# Substitutions in a minibinder against a DUF722 domain-containing protein

The target was a DUF722 domain-containing protein, and the modelled binding site was a mostly helical surface with a few loop residues.

Target sequence: MADRIDSILRDYFSGRLELKIKQREYEIRNDRGPTDENIGGGKALNKHNRPVEDMRIRIDEDGYYKKLMKQKEDIERWIATFEPEKQKVVRYYYASKAVTWTKVAQQFHISESTAKSWRVEIKHILATVL

Starting design, an 82-residue minibinder: MSRSREERAEESAREYEERYPGYEVEVMPGPKSESKTRDLAEYIYRVLSKKFPNAKVEVVRDPEVPPGAPYPFFVVVIWRPQ

A model of the two together, with the target as the first chain:
């Protein structure tokens, strides 16, 4: 049965969280100044020297972007504390809804019981810190 | 009450999931204009195809948005994580 931590892990390992982050960053970077800049006025001043620092600040201060990045960073920080084999198992399991415990057991040459216990261990820690 | 744009995007994602079993689907509300939406779609495709060579990205009109109104499109992202 999926719960909040399962949803968080699936978003992270499927690539969905990274997509959301990239979409938001792109939306902020592509600030829509006056829409007729290319149409009407004489030549604008040289725009390829736009203030990159100001754009980075706008992205970093965006509330939704910050929420997504915090979630990503928290997952990465805590996952890194587990043994590498446990990390690989949960990465494989959460990458796709099609992955069964039978596939995990076959892929990693461990029992289904062992794989499930590693998932429970990781979820328990993440439930405490997320 | 009318559904939010995000709710319409989520419903569309479920429809796509039925058509693409085994794939992940994300339907993103696009930016204000068609041209910006197509730019986003191209960017997303470039990012995804490095990791997921089976990725597909489409620009799909939101039928609830009248002609000429802003935010006319969704970006539909379809990929197989494995």
């Amino acid at each position: 049965m999926a719960d909040r931590i399962d949803s968080i892990l699936r978003d992270y390992f499927s690539g969905r969280l990274e997509l959301k982050i990239k979409q938001r960053e792109y939306e902020i970077r592509n600030d829509r100044g006056p829409t007729d800049e290319n149409i009407g006025g004489g030549k604008a001043l040289n725009k390829h020297n736009r203030p990159v620092e100001d754009m980075r600040i706008r992205i970093d201060e965006d509330g939704y972007y910050k929420k997504l990045m915090k979630q990503k960073e928290d997952i990465e920080r805590w996952i890194a504390t587990f043994e590498p084999e446990k990390q690989k198992v949960v990465r494989y399991y959460y990458a796709s809804k099609a992955v069964t415990w039978t596939k995990v057991a076959q892929q990693f040459h461990i029992s289904e019981s062992t794989a499930k216990s590693w998932r429970v261990e990781i979820k328990h820690i993440l439930a405490t810190v997320l | 009450m009318s559904r939010s744009r995000e709710e319409r995007a989520e419903e569309s994602a479920r429809e796509y999931e039925e058509r693409y079993p085994g794939y992940e689907v994300e339907v993103m509300p696009g930016p204000k204009s068609e041209s910006k939406t197509r730019d986003l779609a191209e960017y997303i495709y470039r990012v995804l195809s490095k990791k997921f060579p089976n990725a597909k990205v489409e620009v799909v009109r939101d039928p609830e948005v009248p002609p000429g109104a802003p935010y006319p499109f969704f970006v539909v992202v379809i990929w197989r994580p494995q």

None of these binders was made or assayed, and all structures and binding effects are predictions. Each trial altered the working design, meaning the best design up to that point, and was compared with it. The starting design could not be placed reliably on the target.

## Trial 1: E26F

Given E26F in the binder's first strand, the variant was expected to roughly equal the working design in binding. Glu26 had no reliably defined partners, whereas Phe26 lay against target Leu19 and Lys20. An aromatic ring suits leucine and the hydrocarbon stem of lysine, but it brought no clear gain and was not kept.

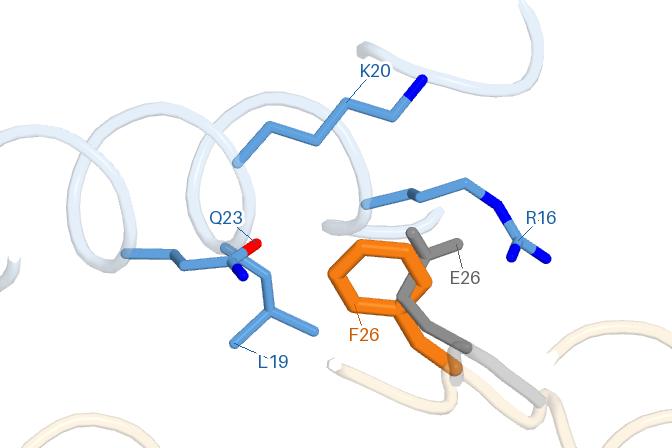
E26F, with the old side chain in gray, the new one in orange, and target Arg16, Leu19, Lys20 and Gln23 in blue. In every panel, a dashed line is a polar contact in that particular model; the discussion ignores those that don't recur across predictions.

## Trial 2: V77M

For the V77M variant, binding probably deteriorated. Neither version was docked with confidence, so contacts offered no explanation. Branched valine generally favors strands and may have better suited the binder's third strand, where it was retained.

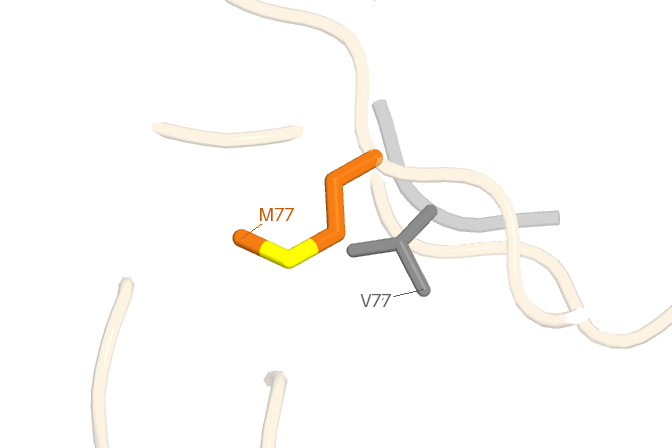
V77M, with the old binder laid onto the new pose and no target residue near enough to draw.

## Trial 3: E26D

With E26D, predicted binding weakened. Aspartate preserved the negative charge on a shorter side chain, but the binder's placement stayed uncertain and no particular contact could be blamed. Glu26 remained.

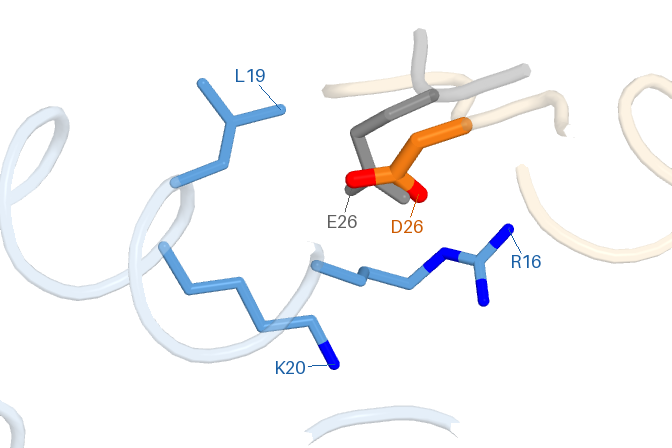
E26D beside target Arg16, Leu19 and Lys20.

## Trial 4: E26K, Y43D and Q82M

For the variant combining E26K, Y43D and Q82M, the computed strength of binding shrank. These reversed a charge in the first strand, replaced a second-helix ring with an acid, and made the binder's terminal side chain nonpolar. No dependable complex emerged, the effects could not be separated, and all were discarded.

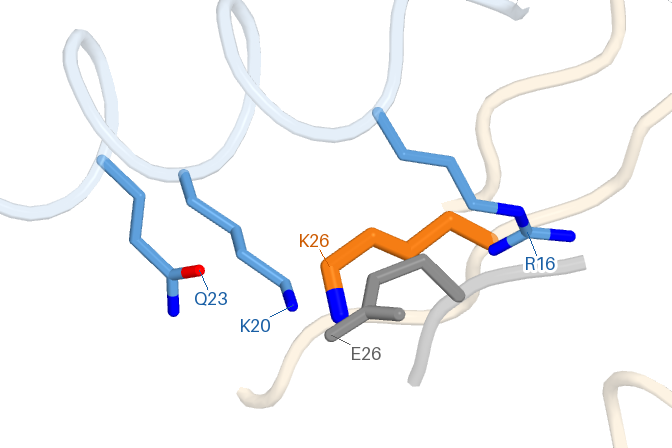
E26K beside target Arg16, Lys20 and Gln23.

## Trial 5: E24M

Relative to the working design, E24M made the predicted interaction neither clearly stronger nor weaker. Exchanging this first-strand acid for a flexible nonpolar side chain left the binding mode unresolved, and the substitution was not adopted.

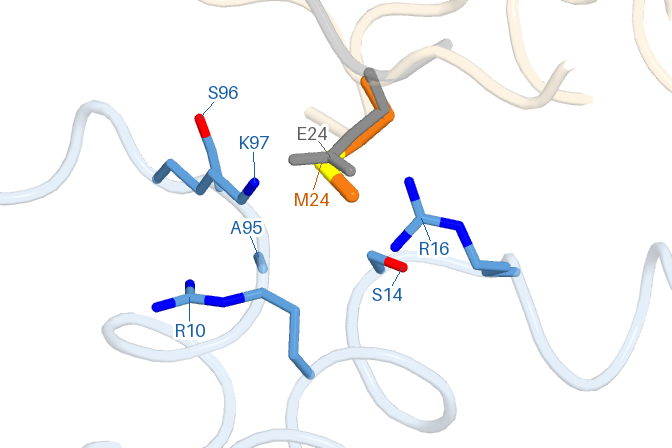
E24M with target Arg10, Ser14, Arg16, Ala95, Ser96 and Lys97.

## Trial 6: E24Q

Given E24Q, the variant was expected to fall short of the working design in binding. Contacts could be assigned to neither the acid nor the amide. Lost charge alone seemed an insufficient explanation, since uncharged methionine had been tolerated. Glu24 stayed.

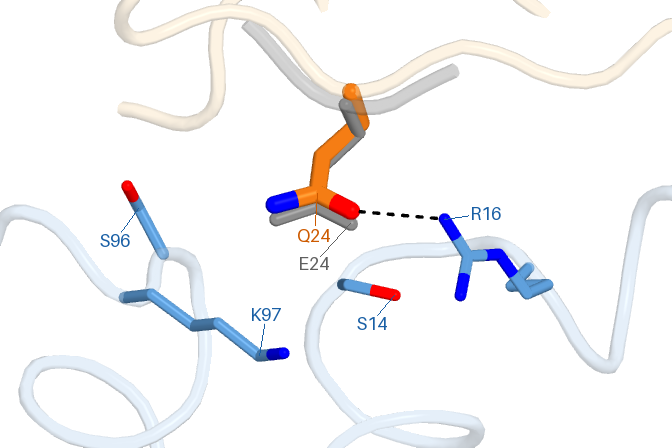
E24Q with target Ser14, Arg16, Ser96 and Lys97.

## Trial 7: M28H, P29A and D39V

For the variant carrying M28H, P29A and D39V, binding probably worsened. The first strand gained a polar ring and lost a rigid proline, while the second helix received valine, which is generally a modest helix former. Without a trustworthy complex before or after, no single cause could be identified, and the set was dropped.

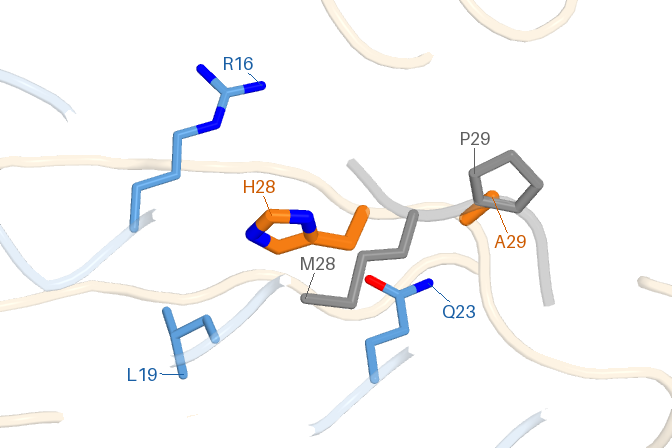
M28H and P29A with target Arg16, Leu19 and Gln23.

## Trial 8: E24D

With E24D, modelled binding weakened, and the binder's position remained undefined. Keeping the charge on a shorter side chain was thus not enough to match Glu24, which was retained.

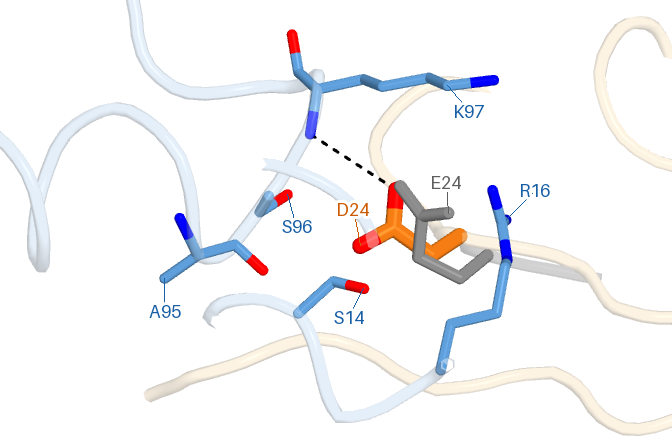
E24D with target Ser14, Arg16, Ala95, Ser96 and Lys97.

## Trial 9: I44E

For the I44E variant, predicted binding strength declined. Neither residue at this second-helix position had dependable target contacts. A carboxylate is costly to bury and may have been a poor replacement for hydrophobic Ile44, which stayed.

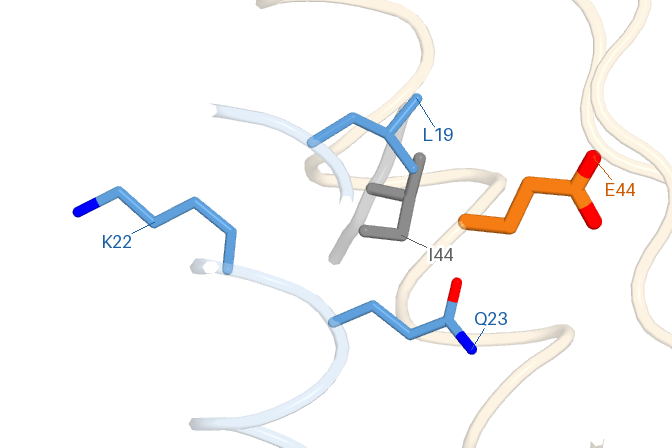
I44E near target Leu19, Lys22 and Gln23.

## Trial 10: G22Y, L40S and L48M

Relative to the working design, G22Y, L40S and L48M together made the computed interaction weaker. A loop glycine became a bulky aromatic residue, while second-helix leucines became a small polar serine and a flexible methionine. Docking stayed ambiguous, leaving the loss unexplained, and none was carried forward.

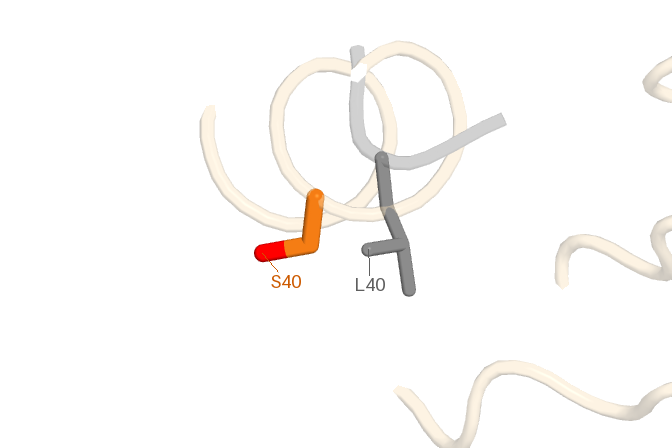
L40S, with the old binder laid onto the new pose and no target residue within drawing range.

## Trial 11: F52I

Given F52I, the variant was expected to bind less well than the working design. This binder loop position stayed hydrophobic but lost its ring. Neither model was certain enough to show why that mattered, and Phe52 was kept.

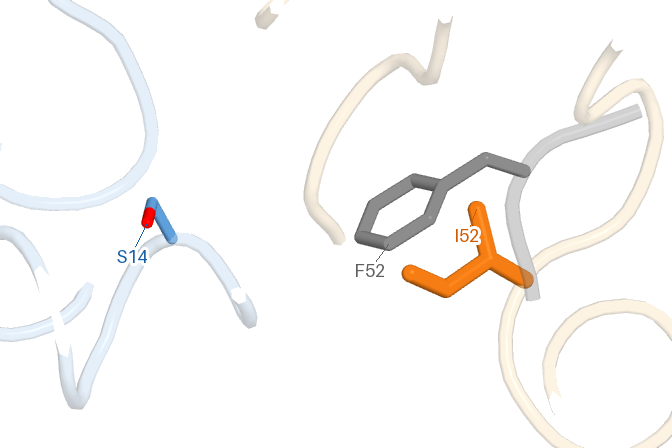
F52I near target Ser14.

## Trial 12: I44M

For the I44M variant, binding probably improved, and by a large margin. The binder had lacked a settled position with Ile44, but Met44 now rested against target Leu19 and Gln23. Its long, unbranched, nonpolar side chain plausibly reached a surface that isoleucine fitted poorly and charged glutamate did not suit. This variant became the working design.

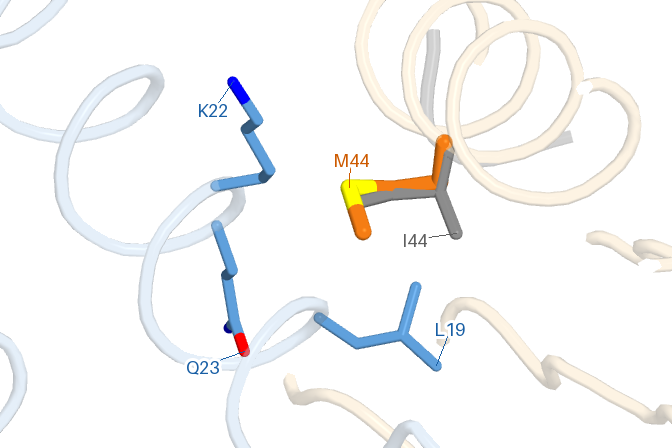
I44M with target Leu19, Lys22 and Gln23.

## Trial 13: P21G

With P21G, predicted binding held about steady. Neither proline nor glycine in this binder loop engaged the target consistently. Elsewhere, binder Pro81 lost its contact with target Ser96 at no evident cost. The working design was unchanged.

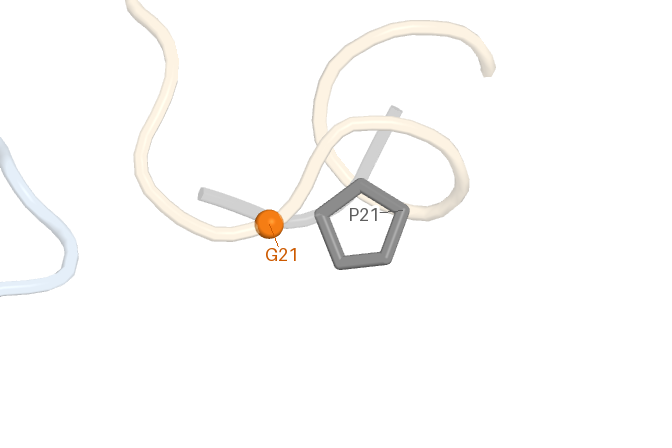
P21G, with no target residue close enough to draw.

## Trial 14: E26I

For the E26I variant, the computed strength of binding fell sharply. Binder Glu26 had formed a salt bridge with target Arg16, whereas the variant could no longer be docked reliably. Because phenylalanine had earlier been tolerated, the likely problem was removing the bridge without supplying useful packing in its place. The substitution was rejected.

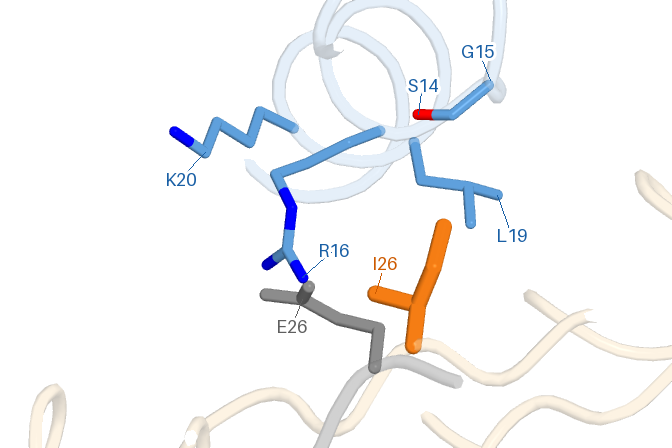
E26I with target Ser14, Gly15, Arg16, Leu19 and Lys20.

## Trial 15: Q82M

Relative to the working design, Q82M made the predicted interaction weaker. The binder's terminal Gln82 had only grazed target Ala95, while Met82 lay against both Tyr92 and Ala95 of the target. The added contact did not explain the decline, and Gln82 was retained.

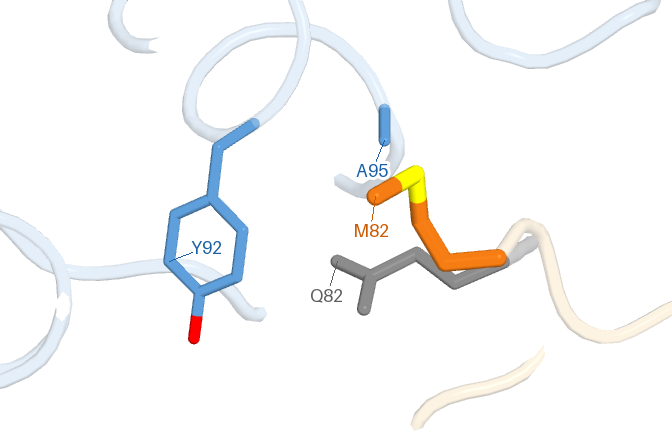
Q82M beside target Tyr92 and Ala95.

## Trial 16: E17D, E26F and P31R

Given E17D, E26F and P31R, the variant was expected to surpass the working design in binding. In the first helix, Asp17 preserved the salt bridge that Glu17 had made with target Lys97. Phe26 exchanged the salt bridge to target Arg16 for packing against Arg16, Leu19 and Lys20, whose hydrocarbon portions can support a ring.

In a binder loop, Pro31 had made no lasting contact, but Arg31 lay against target Tyr26 and Asn30 and hydrogen-bonded to the Asn30 backbone. Binder Met44 meanwhile lost contact with target Gln23. This trial alone could not apportion the gain, and all three substitutions were carried forward.

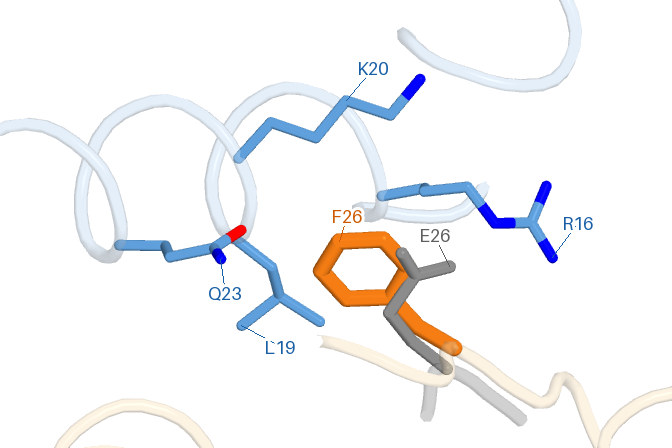
E26F with target Arg16, Leu19, Lys20 and Gln23.

## Trial 17: R31P

For the R31P variant, binding probably deteriorated. Restoring proline removed the packing against target Tyr26 and Asn30, along with the backbone hydrogen bond. This reversion isolated a contribution from Arg31, plausibly because arginine has reach and hydrogen-bond donors that proline lacks. Arg31 stayed, and the separate contributions of Asp17 and Phe26 remained unknown.

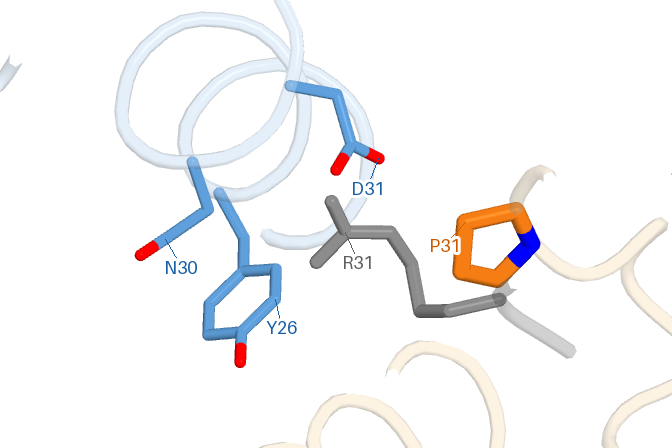
R31P near target Tyr26, Asn30 and Asp31.

## Trial 18: L48A

With L48A in the second helix, modelled binding improved. Leu48 had pressed against target Leu19, which Ala48 only brushed. However, binder Met44 regained target Gln23, and binder Phe52 and Trp79 gained packing against target Gly15 and Ser14, respectively. The small, helix-favoring alanine may have let the surrounding surfaces settle closer together. It joined the working design.

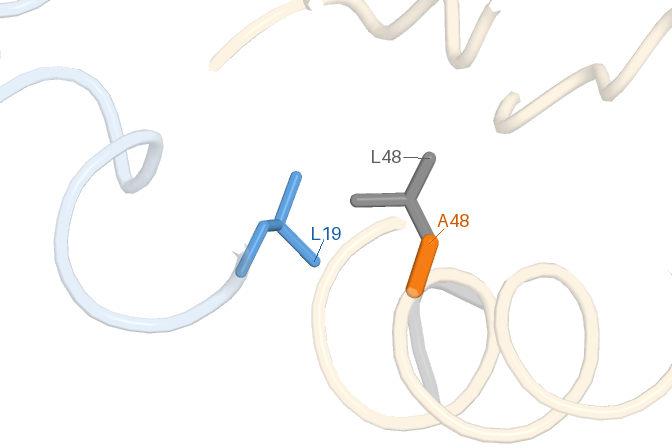
L48A beside target Leu19.

## Trial 19: K36A

For the K36A variant, predicted binding strength persisted at about the same level. Lys36, in the second helix, had no consistent target partner, and Ala36 made only glancing contact with target Tyr26. The position appeared peripheral, and the substitution was not kept.

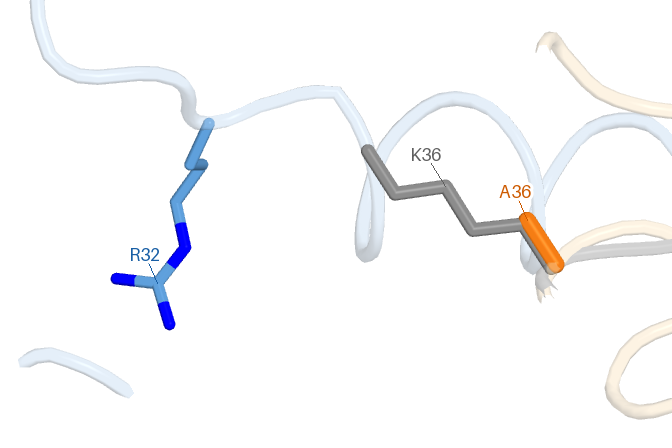
K36A near target Arg32.

## The resulting design and the target's preferences

The best design overall came from trial 18 and carried E17D, E26F, P31R, I44M and L48A. It was predicted to bind far better than the starting design, through a confidently modelled interface.

Final sequence: MSRSREERAEESAREYDERYPGYEVFVMPGRKSESKTRDLAEYMYRVASKKFPNAKVEVVRDPEVPPGAPYPFFVVVIWRPQ

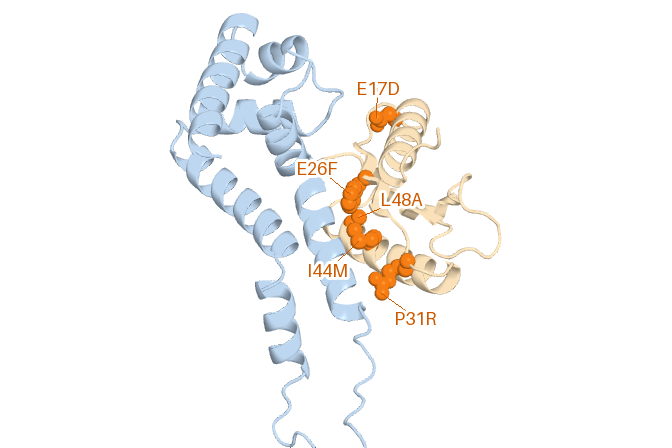
The final complex, with the target in pale blue, the binder in pale orange, and side chains that differ from the start as orange spheres.

The predictions favored a nonpolar binder surface around target Leu19, supplied by Met44, Phe26 and Trp79. Flexible methionine at position 44 was the only single substitution to give a large gain, and a small alanine was preferred over leucine at nearby position 48. Further along the target helix, binder Met28 met Gln23, while binder Leu40, Tyr43 and Val47 together covered target Lys22 and Tyr26. Binder Phe52 lay on target Gly15, and binder Pro81 on target Ala95 and Ser96.

Polar contacts surrounded this surface. The binder acids Asp17 and Glu24 paired with target Lys97 and Arg16, respectively, and Glu24 also hydrogen-bonded to the Lys97 backbone. The binder's Val25 backbone bonded to target Arg16, while binder Trp79 and Arg31 bonded to the target backbone at Ser14 and Asn30. Several of these residues, including Val25, Val47 and Trp79, were never varied, so their roles rested on the structure alone.

The predictions disfavored glutamate at binder position 44, aspartate or isoleucine at 26, glutamine or aspartate at 24, proline at 31, isoleucine at 52, and methionine at 77 or 82, although many of these were tried only before the binder had a defined position. Added contact was not always a gain. Overall, they favored flexible and aromatic side chains that covered target Leu19 without crowding it, acids facing target Arg16 and Lys97, and a long hydrogen-bond donor reaching the backbone of target Asn30.